Designing a minibinder against a clostridial GNAT family N-acetyltransferase

The target is a GNAT family N-acetyltransferase from Clostridia, or possibly one domain of it: MKGHELLEKLLQSYQAAFDITRPYDVEGDRYEAYAAFNVTSAKYVLVKKAELWRADCFEHTFFSCIDRLKAEDIQRFRGHIVSFIEPELVRNGEACTCENHMYTYITAVFISERGLTKEAEKAVRDFKFFKNYRLGLRGYAEARVLVFDMENRRVSGNRAARELVKGYEKVF

The starting design is a minibinder of 82 residues: GFSREQLEAFRDAIKAQIEELRRNPKRKYIDPDSPNWQNVAAHRREFVDDAERLILAFRRAKRKTAIRMFELLLAAVEAALQ

Backbone model:
């Protein structure tokens, strides 16, 4: 199976709960697709007590098809988080997340035709981005990296993606 | 909006979530994003009502955050029932 075929299967699966945009460019760098998840809680509970409570849950997932994954690809994703994804998509240009923000996951899904360099393997495994907002009162953002190695039929990721990796290993 | 009967059922479902999450204190993540994503994703639109969709979204959080989210929601639902 080619990487673009896997991408199409993943996106078909994601569209049930995510809004898909393709392609999606971040600071001149192209991702094959972007999937946005947003669940706003309790709208119907609040009709009776309209201003009492709300919770917002988000995910921003970026899909990239690459011939062979290198450490520079992982560092580029980190750059995108720091310069754009976290300040603009998570915080909407504000100093902090919205009052009712509970969590945001920022996920990169790399689909690599011909595996990973040794440096990329280390960069993926060691990848960490975690931010608490207002000591947790406005939730957190956490980055996950997931890699599909098409040549070797292997799934890998960082620590935050461990459960994603376990799930995909069963079906990849 | 929810009827009183729907709010009572929702309250009880939320209490059950809190009890389940507290029963497993060693797990950092109770309901990870993807262990059965192909089945969940394929059927999300068929079994999602607002309450179920919300419970599923809250269970994606880290355990401590999920408990806090359900406790806040429980307080709001209980207030609406008074």
């Amino acid at each position: 199976m080619k990487g673009h075929e896997l991408l199409e299967k993943l996106l078909q699966s994601y569209q049930a709960a995510f809004d898909i945009t393709r392609p999606y460019d971040v600071e001149g760098d192209r991702y094959e697709a972007y999937a946005a998840f947003n669940v706003t809680s309790a709208k119907y509970v609040l009709v009776k007590k309209a201003e009492l409570w709300r919770a917002d849950c988000f995910e921003h997932t970026f899909f990239s098809c690459i011939d062979r994954l290198k450490a520079e690809d992982i560092q580029r994703f980190r750059g995108h988080i720091v310069s754009f994804i976290e300040p603009e998509l998570v915080r909407n240009g504000e100093a902090c997340t919205c009052e009712n923000h509970m969590y945001t996951y920022i996920t990169a899904v790399f689909i690599s035709e011909r595996g990973l360099t040794k440096e990329a393997e280390k960069a993926v495994r060691d990848f960490k981005f975690f931010k608490n907002y207002r000591l947790g009162l406005r939730g957190y953002a956490e980055a996950r990296v997931l890699v599909f190695d098409m040549e070797n039929r292997r799934v890998s990721g960082n620590r935050a993606a461990r459960e994603l990796v376990k799930g995909y290993e069963k079906v990849f | 909006g929810f009827s009183r009967e729907q709010l009572e059922a929702f309250r009880d479902a939320i209490k059950a979530q809190i009890e389940e999450l507290r029963r497993n204190p060693k797990r950092k993540y109770i309901d990870p994003d993807s262990p059965n994503w192909q089945n969940v994703a394929a059927h999300r639109r068929e079994f999602v009502d607002d309450a179920e969709r919300l419970i599923l979204a809250f269970r994606r959080a880290k355990r401590k955050t999920a408990i806090r989210m359900f406790e806040l929601l429980l307080a709001a639902v209980e207030a609406a029932l008074q």

The site lies mostly on the target's strands and nearby loops. It offers aromatic and other nonpolar side chains, including Phe37, Trp53, Met102, Tyr103 and Tyr140, alongside the charged Glu59, Glu142 and Arg144. Every structure and outcome described here is computed rather than measured. Each trial makes mutations in the binder and is compared with the running best, which at first is the starting design.

Trial 1. Problem: Loop residue Tyr29 hydrogen bonds to target Glu142. Arg60, in helix 3, forms a salt bridge with target Glu59, bonds through its backbone to target Tyr105 and lies near the like charge of target Arg144. What follows from Tyr29 to Lys with Arg60 to Met? Solution: The pair comes out behind in the prediction, with no reliable placement on the target. Methionine removes the charge repulsion but also the salt bridge, which may be a poor trade, although the loss of Tyr29 could matter too.

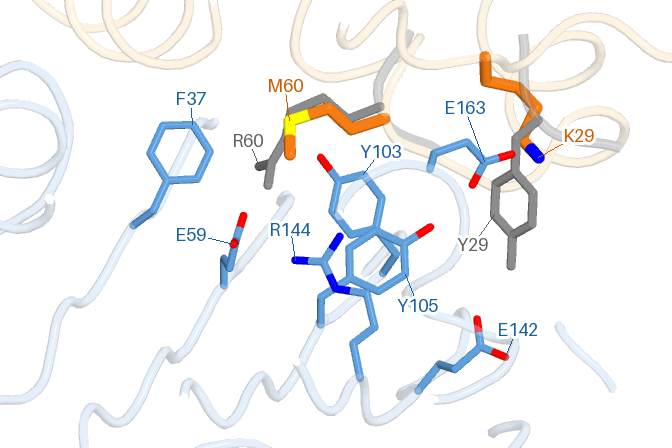
Arg60 to Met and Tyr29 to Lys, with old side chains in gray, new ones in orange, and target residues including Glu59, Glu142 and Arg144 in blue. Each close-up shows one of several predicted models, with close polar atoms joined by dashes; the description keeps to bonds found in a majority of the models.

Trial 2. Problem: Met69, in helix 4, rests against target Met102. How does Met69 to Phe fare? Solution: This variant is less likely to bind, by the model, and its position is uncertain. A rigid ring may fit poorly where a flexible chain can adapt.

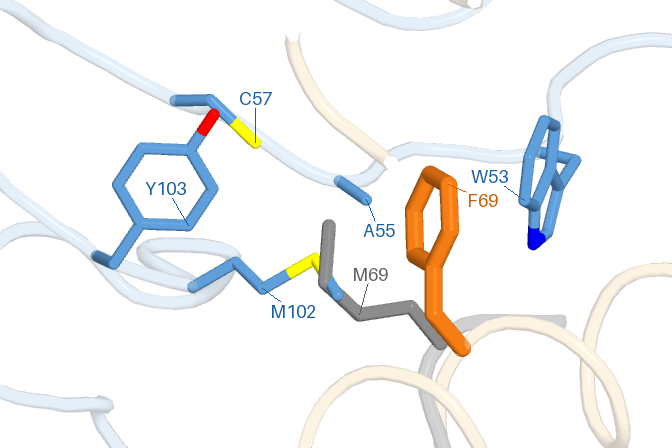
Met69 to Phe near target Trp53, Cys57 and Met102.

Trial 3. Problem: Ala61, in the loop after helix 3, sits against target Tyr103. What does Ala61 to Ile do? Solution: It is expected to hurt greatly. No dependable complex emerges, but a plausible reason is that the branched side chain needs more room than this spot offers.

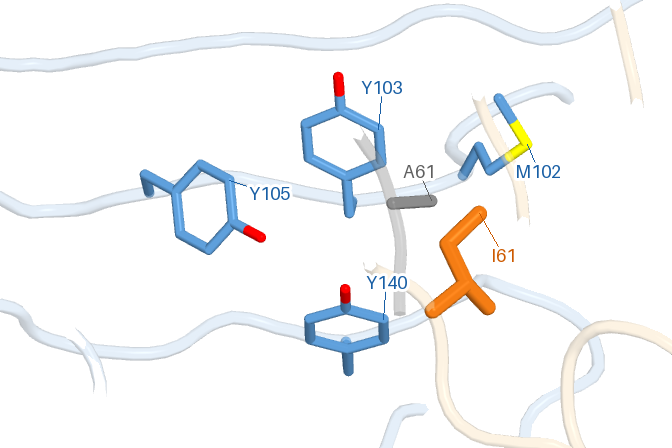
Ala61 to Ile beside target Tyr103, Tyr105 and Tyr140.

Trial 4. Problem: Arg44, in helix 2, has no lasting target contact, while Arg60 pairs with target Glu59. What about Arg44 to Glu with Arg60 to Tyr? Solution: The prediction puts this design far behind and cannot settle its placement. Both replacements of Arg60 give up the positive charge, which suggests that it is useful, but neither is tested alone.

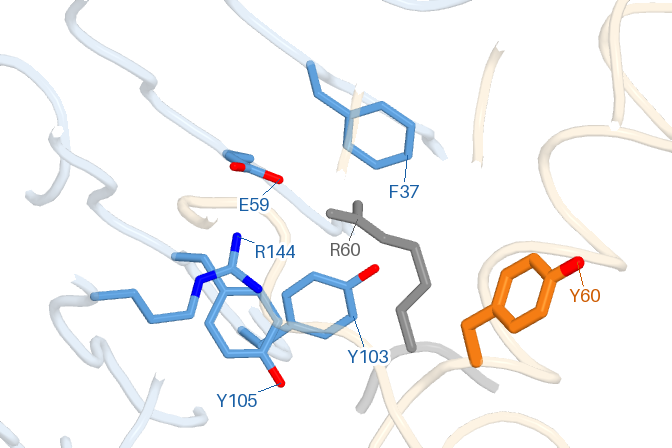
Arg60 to Tyr, overlaid on the earlier design's pose, near target Glu59, Tyr105 and Arg144.

Trial 5. Problem: Gln38, in helix 2, grazes target Ser13, and Arg68, in helix 4, brushes target Met102, Gly136 and Leu137. What comes of Gln38 to Ile with Arg68 to Gly? Solution: Binding becomes much less likely, by the model, and there is no trustworthy arrangement to inspect. Glycine may loosen helix 4, though either mutation could be responsible.

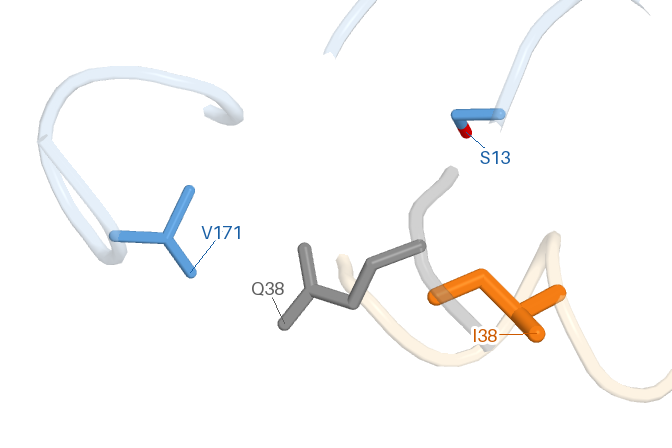
Gln38 to Ile, overlaid on the earlier design's pose, with target Ser13 and Val171.

Trial 6. Problem: Ala61 lies against target Tyr103, and Leu73, in helix 4, against target Trp53. How does the design respond to Ala61 to Leu with Leu73 to Asp? Solution: It comes out far behind in the prediction, without a clear docking position. Crowding at binder position 61 and a charge placed against an aromatic surface are both possible causes.

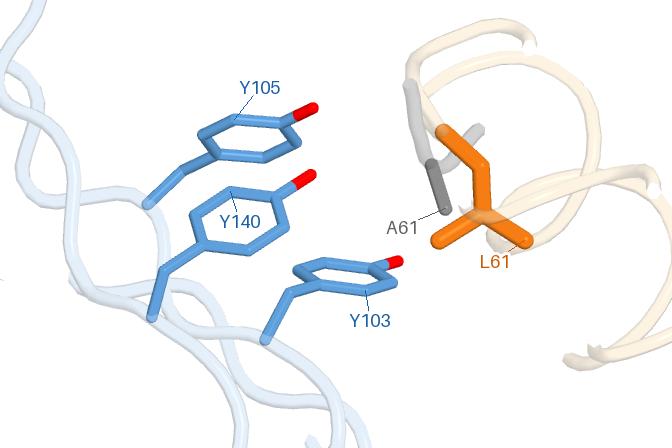
Ala61 to Leu with target Tyr103, Tyr105 and Tyr140.

Trial 7. Problem: Ala57, in helix 3, contacts target Val39, and its backbone hydrogen bonds to target Tyr103. What is the effect of Ala57 to Ile? Solution: The mutation is expected to hurt. The modelled complex is uncertain, but extra bulk could hold the helix too far away for that backbone bond.

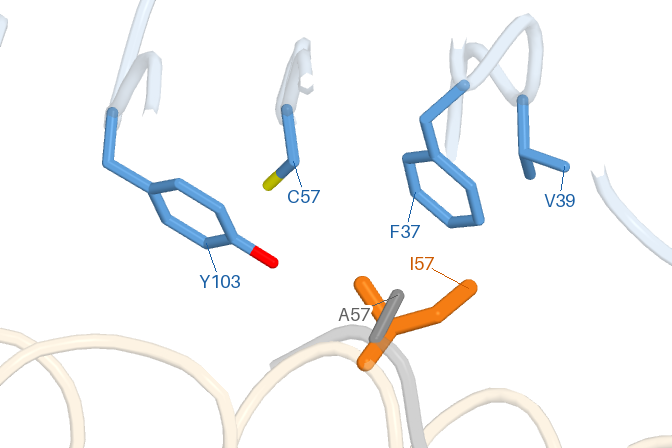
Ala57 to Ile among target Phe37, Val39, Cys57 and Tyr103.

Trial 8. Problem: Arg68 lightly contacts target Met102, Gly136 and Leu137. What happens with Arg68 to Ser alone? Solution: The design is much less likely to bind, by the model, which finds no convincing placement. Arginine seems to matter more than its light contacts explain, and its loss may also account for trial 5.

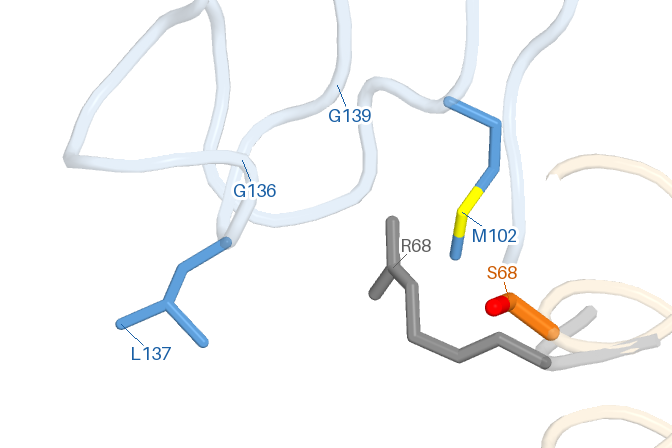
Arg68 to Ser, overlaid on the earlier design's pose, near target Met102, Gly136 and Leu137.

Trial 9. Problem: Leu73 leans on target Trp53. Where does Leu73 to Arg leave the design? Solution: It falls far behind in the prediction, and its contacts cannot be read reliably. Together with the aspartate in trial 6, this suggests that the position prefers a nonpolar side chain to either charge.

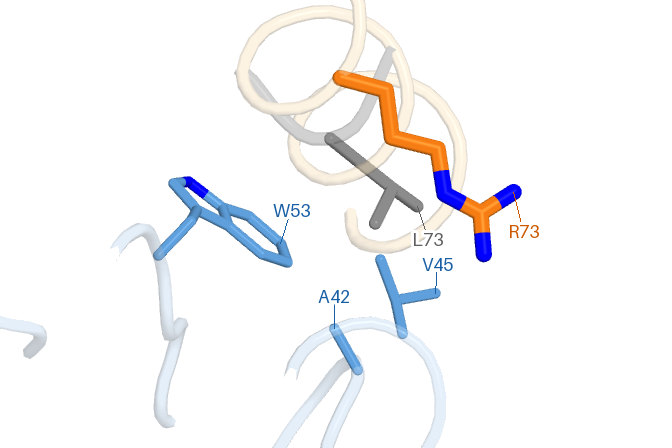
Leu73 to Arg, overlaid on the earlier design's pose, with target Ala42, Val45 and Trp53.

Trial 10. Problem: Leu7, in helix 1, has no consistent target contact, and Arg53, in helix 3, skims target Asn38 and Val39. What do Leu7 to Arg and Arg53 to Gln do together? Solution: They come out far ahead in the prediction, and both enter the running best. The binder shifts, with Arg7 grazing target Leu46 and Val47, and Gln53 grazing target Ala17, Phe37 and Val39. Binder Arg68 now presses on target Met102 and bonds to the backbone of target Leu137, while binder Val48 meets target Lys43. Although some packing is lost elsewhere, the new seating may explain the gain, which cannot be assigned to either mutation alone.

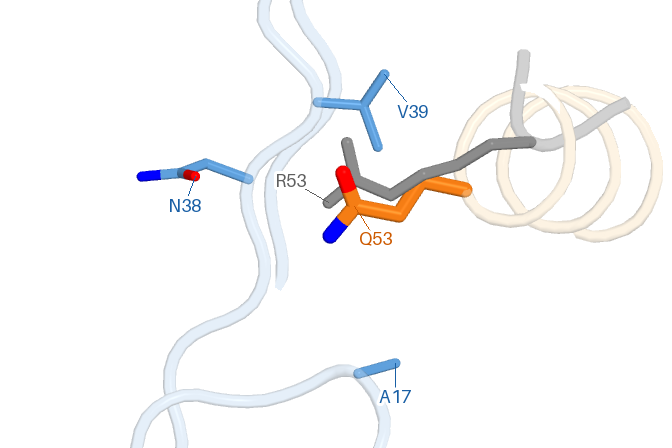
Arg53 to Gln near target Ala17, Asn38 and Val39.

Trial 11. Problem: Tyr29 now rests on target Glu163, and Gln53 brushes target Ala17, Phe37 and Val39. What results from Tyr29 to His with Gln53 to Arg? Solution: The combination is expected to hurt badly. His29 only skims target Tyr105 and Glu163, and Arg53 returns to light contact with target Asn38 and Val39. The binder moves again, gaining some packing but parting its Val48 from target Lys43 and its Thr65 from target Met102. The smaller ring at position 29 may help unseat it.

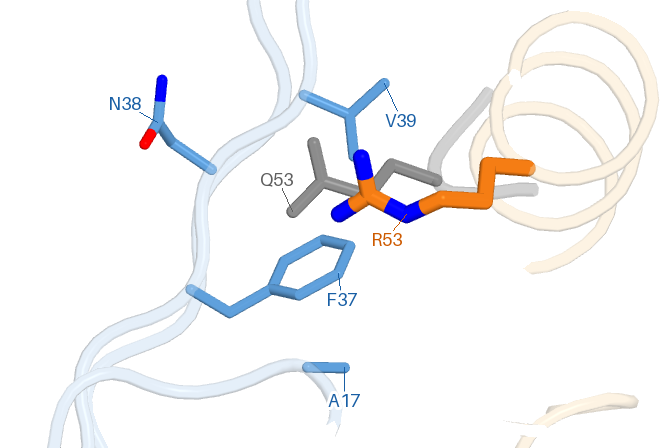
Gln53 to Arg with target Ala17, Phe37, Asn38 and Val39.

Trial 12. Problem: Loop residue Lys62 lies along target Tyr140, bonds to it through the backbone and forms a salt bridge with target Glu142. Gln53 still has its light contacts. How does Gln53 to Arg fare with Lys62 to Gly? Solution: The design comes out behind in the prediction. Arg53 gains a salt bridge to target Asp19, bonds to the target backbone and packs against target Phe37 and Val39, but Gly62 keeps only its backbone bond. Losing the lysine side chain probably outweighs those gains.

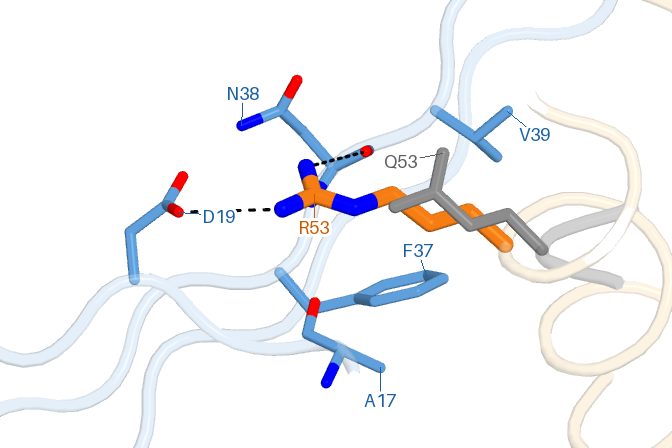
Gln53 to Arg beside target Asp19, Phe37 and Val39.

Trial 13. Problem: Gln17, in helix 1, makes no regular target contact, and Gln53 grazes target Ala17, Phe37 and Val39. What about Gln17 to Met with Gln53 to Arg? Solution: This design is more likely to bind, by the model, and becomes the running best, carrying Arg7, Met17 and the restored Arg53. Met17 has no steady partner on the target. Arg53 bonds to the backbone of target Ala17, pairs with target Asp19 and lies against target Phe37 and Val39, while binder Ala57 also reaches Phe37. These contacts may explain the gain, but arginine is not enough in trials 11 and 12, and Met17 could contribute indirectly.

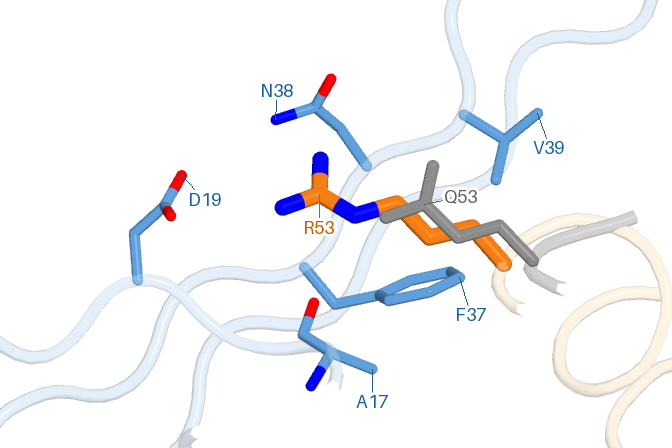
Gln53 to Arg among target Ala17, Asp19, Phe37 and Val39.

Trial 14. Problem: Arg7 now contacts target Leu46 and bonds to its backbone, while Lys62 engages target Tyr140 and Glu142. What follows from Arg7 to Leu with Lys62 to Pro? Solution: The prediction places the pair far behind. Leu7 makes no lasting contact, and Pro62 still touches target Tyr140 but loses the backbone bond and salt bridge. Binder Thr65 also leaves that tyrosine. Proline lacks both an amide hydrogen and a charge, a likely handicap, though the loss of Arg7 may share the blame.

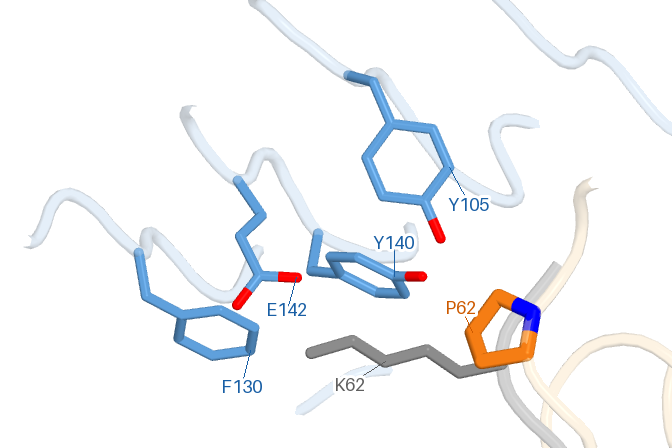
Lys62 to Pro near target Phe130, Tyr140 and Glu142.

Trial 15. Problem: Arg44, in helix 2, has no stable contact with the target. What does Arg44 to Leu do? Solution: It is expected to help, and Leu44 joins the running best. The leucine has no steady target contact either, but nearby binder Phe47 settles against target Tyr44. Backbone hydrogen bonds now join binder Phe47 to target Val45 and binder Asp49 to target Lys43. Some contacts go, including the salt bridge from binder Arg53 to target Asp19. The benefit seems indirect, perhaps through a local shape that lets the backbones pair.

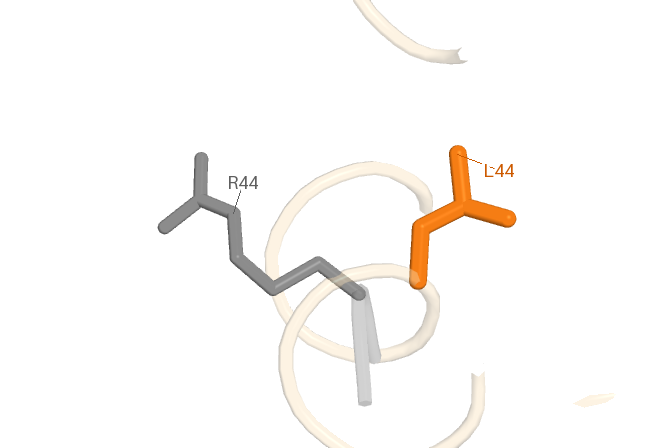
Arg44 to Leu, with no target residue close enough to be drawn.

Trial 16. Problem: Lys62 contacts target Tyr140 and Glu142, and Ala80, in helix 4, sits on target Tyr44. What comes of Lys62 to Ser with Ala80 to Glu? Solution: By the model, binding is much less likely. Ser62 retains only the backbone bond, and Glu80 lies against target Leu46 and Val47 instead of Tyr44. Binder Phe47 also leaves target Tyr44, and binder Asp49 loses its bond to target Lys43. Disruption in both regions may contribute.

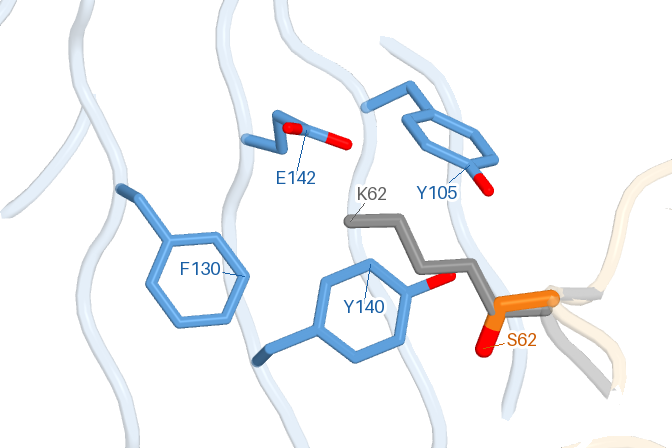
Lys62 to Ser with target Tyr105, Tyr140 and Glu142.

Trial 17. Problem: Leu56, in helix 3, rests on target Phe37, and Lys62 meets target Tyr140 and Glu142. How do Leu56 to Met and Lys62 to Ile fare? Solution: They come out behind in the prediction. Met56 stays on target Phe37, and Ile62 keeps the packing and backbone bond with target Tyr140. The salt bridge disappears, as do the backbone bonds of binder Phe47 and Asp49. Nonpolar bulk appears to replace only part of lysine's role, although Met56 may also have an effect.

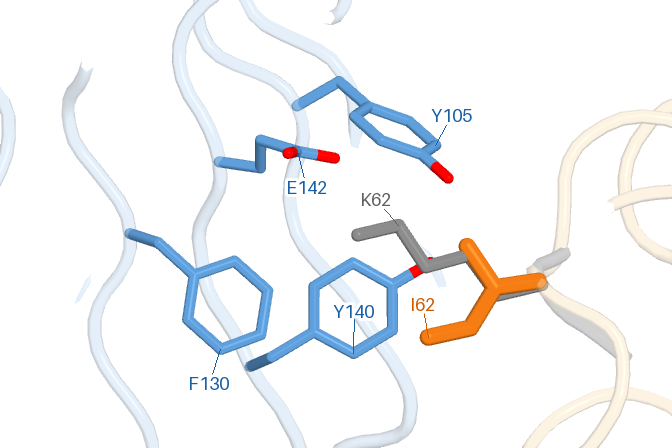
Lys62 to Ile beside target Phe130, Tyr140 and Glu142.

The overall best is the design from trial 15, which carries Leu7 to Arg, Gln17 to Met and Arg44 to Leu. It comes out far ahead of the start in the prediction, and its interface is modelled with confidence.

Its sequence is: GFSREQREAFRDAIKAMIEELRRNPKRKYIDPDSPNWQNVAAHLREFVDDAERLILAFRRAKRKTAIRMFELLLAAVEAALQ

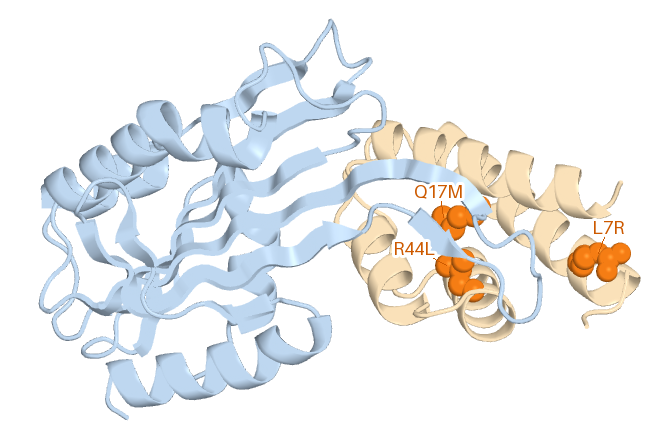
The whole final complex, with the target in pale blue, the binder in pale orange and the side chains that differ from the start as orange spheres.

The predictions favor a binder that lays helices 3 and 4, and the loop between them, across the target's aromatic surface. Small side chains suit binder positions 57 and 61, next to target Tyr103. Larger nonpolar ones supply the surrounding packing: binder Leu54, Phe58 and Leu72 on target Trp53, binder Leu56 on target Phe37, binder Met69 on target Met102 and binder Leu73 on target Leu52.

They also favor long, positively charged side chains at binder positions 53, 60, 62 and 68. Arg53 and Arg68 combine packing with bonds to the target backbone, while Arg60 and Lys62 pair with target Glu59 and Glu142, respectively. Of these, only Arg68 is tested alone. Binder Phe47 and Asp49 add backbone pairing with target Val45 and Lys43. None of the retained mutations is among the main final contacts, so positions outside the interface appear to matter through how they seat the binder.

By these predictions, the things to avoid are added bulk at binder positions 57 and 61, phenylalanine at 69, a charge at 73, a short side chain at 68 and, less certainly, loss of the positive charge at 60 or 62.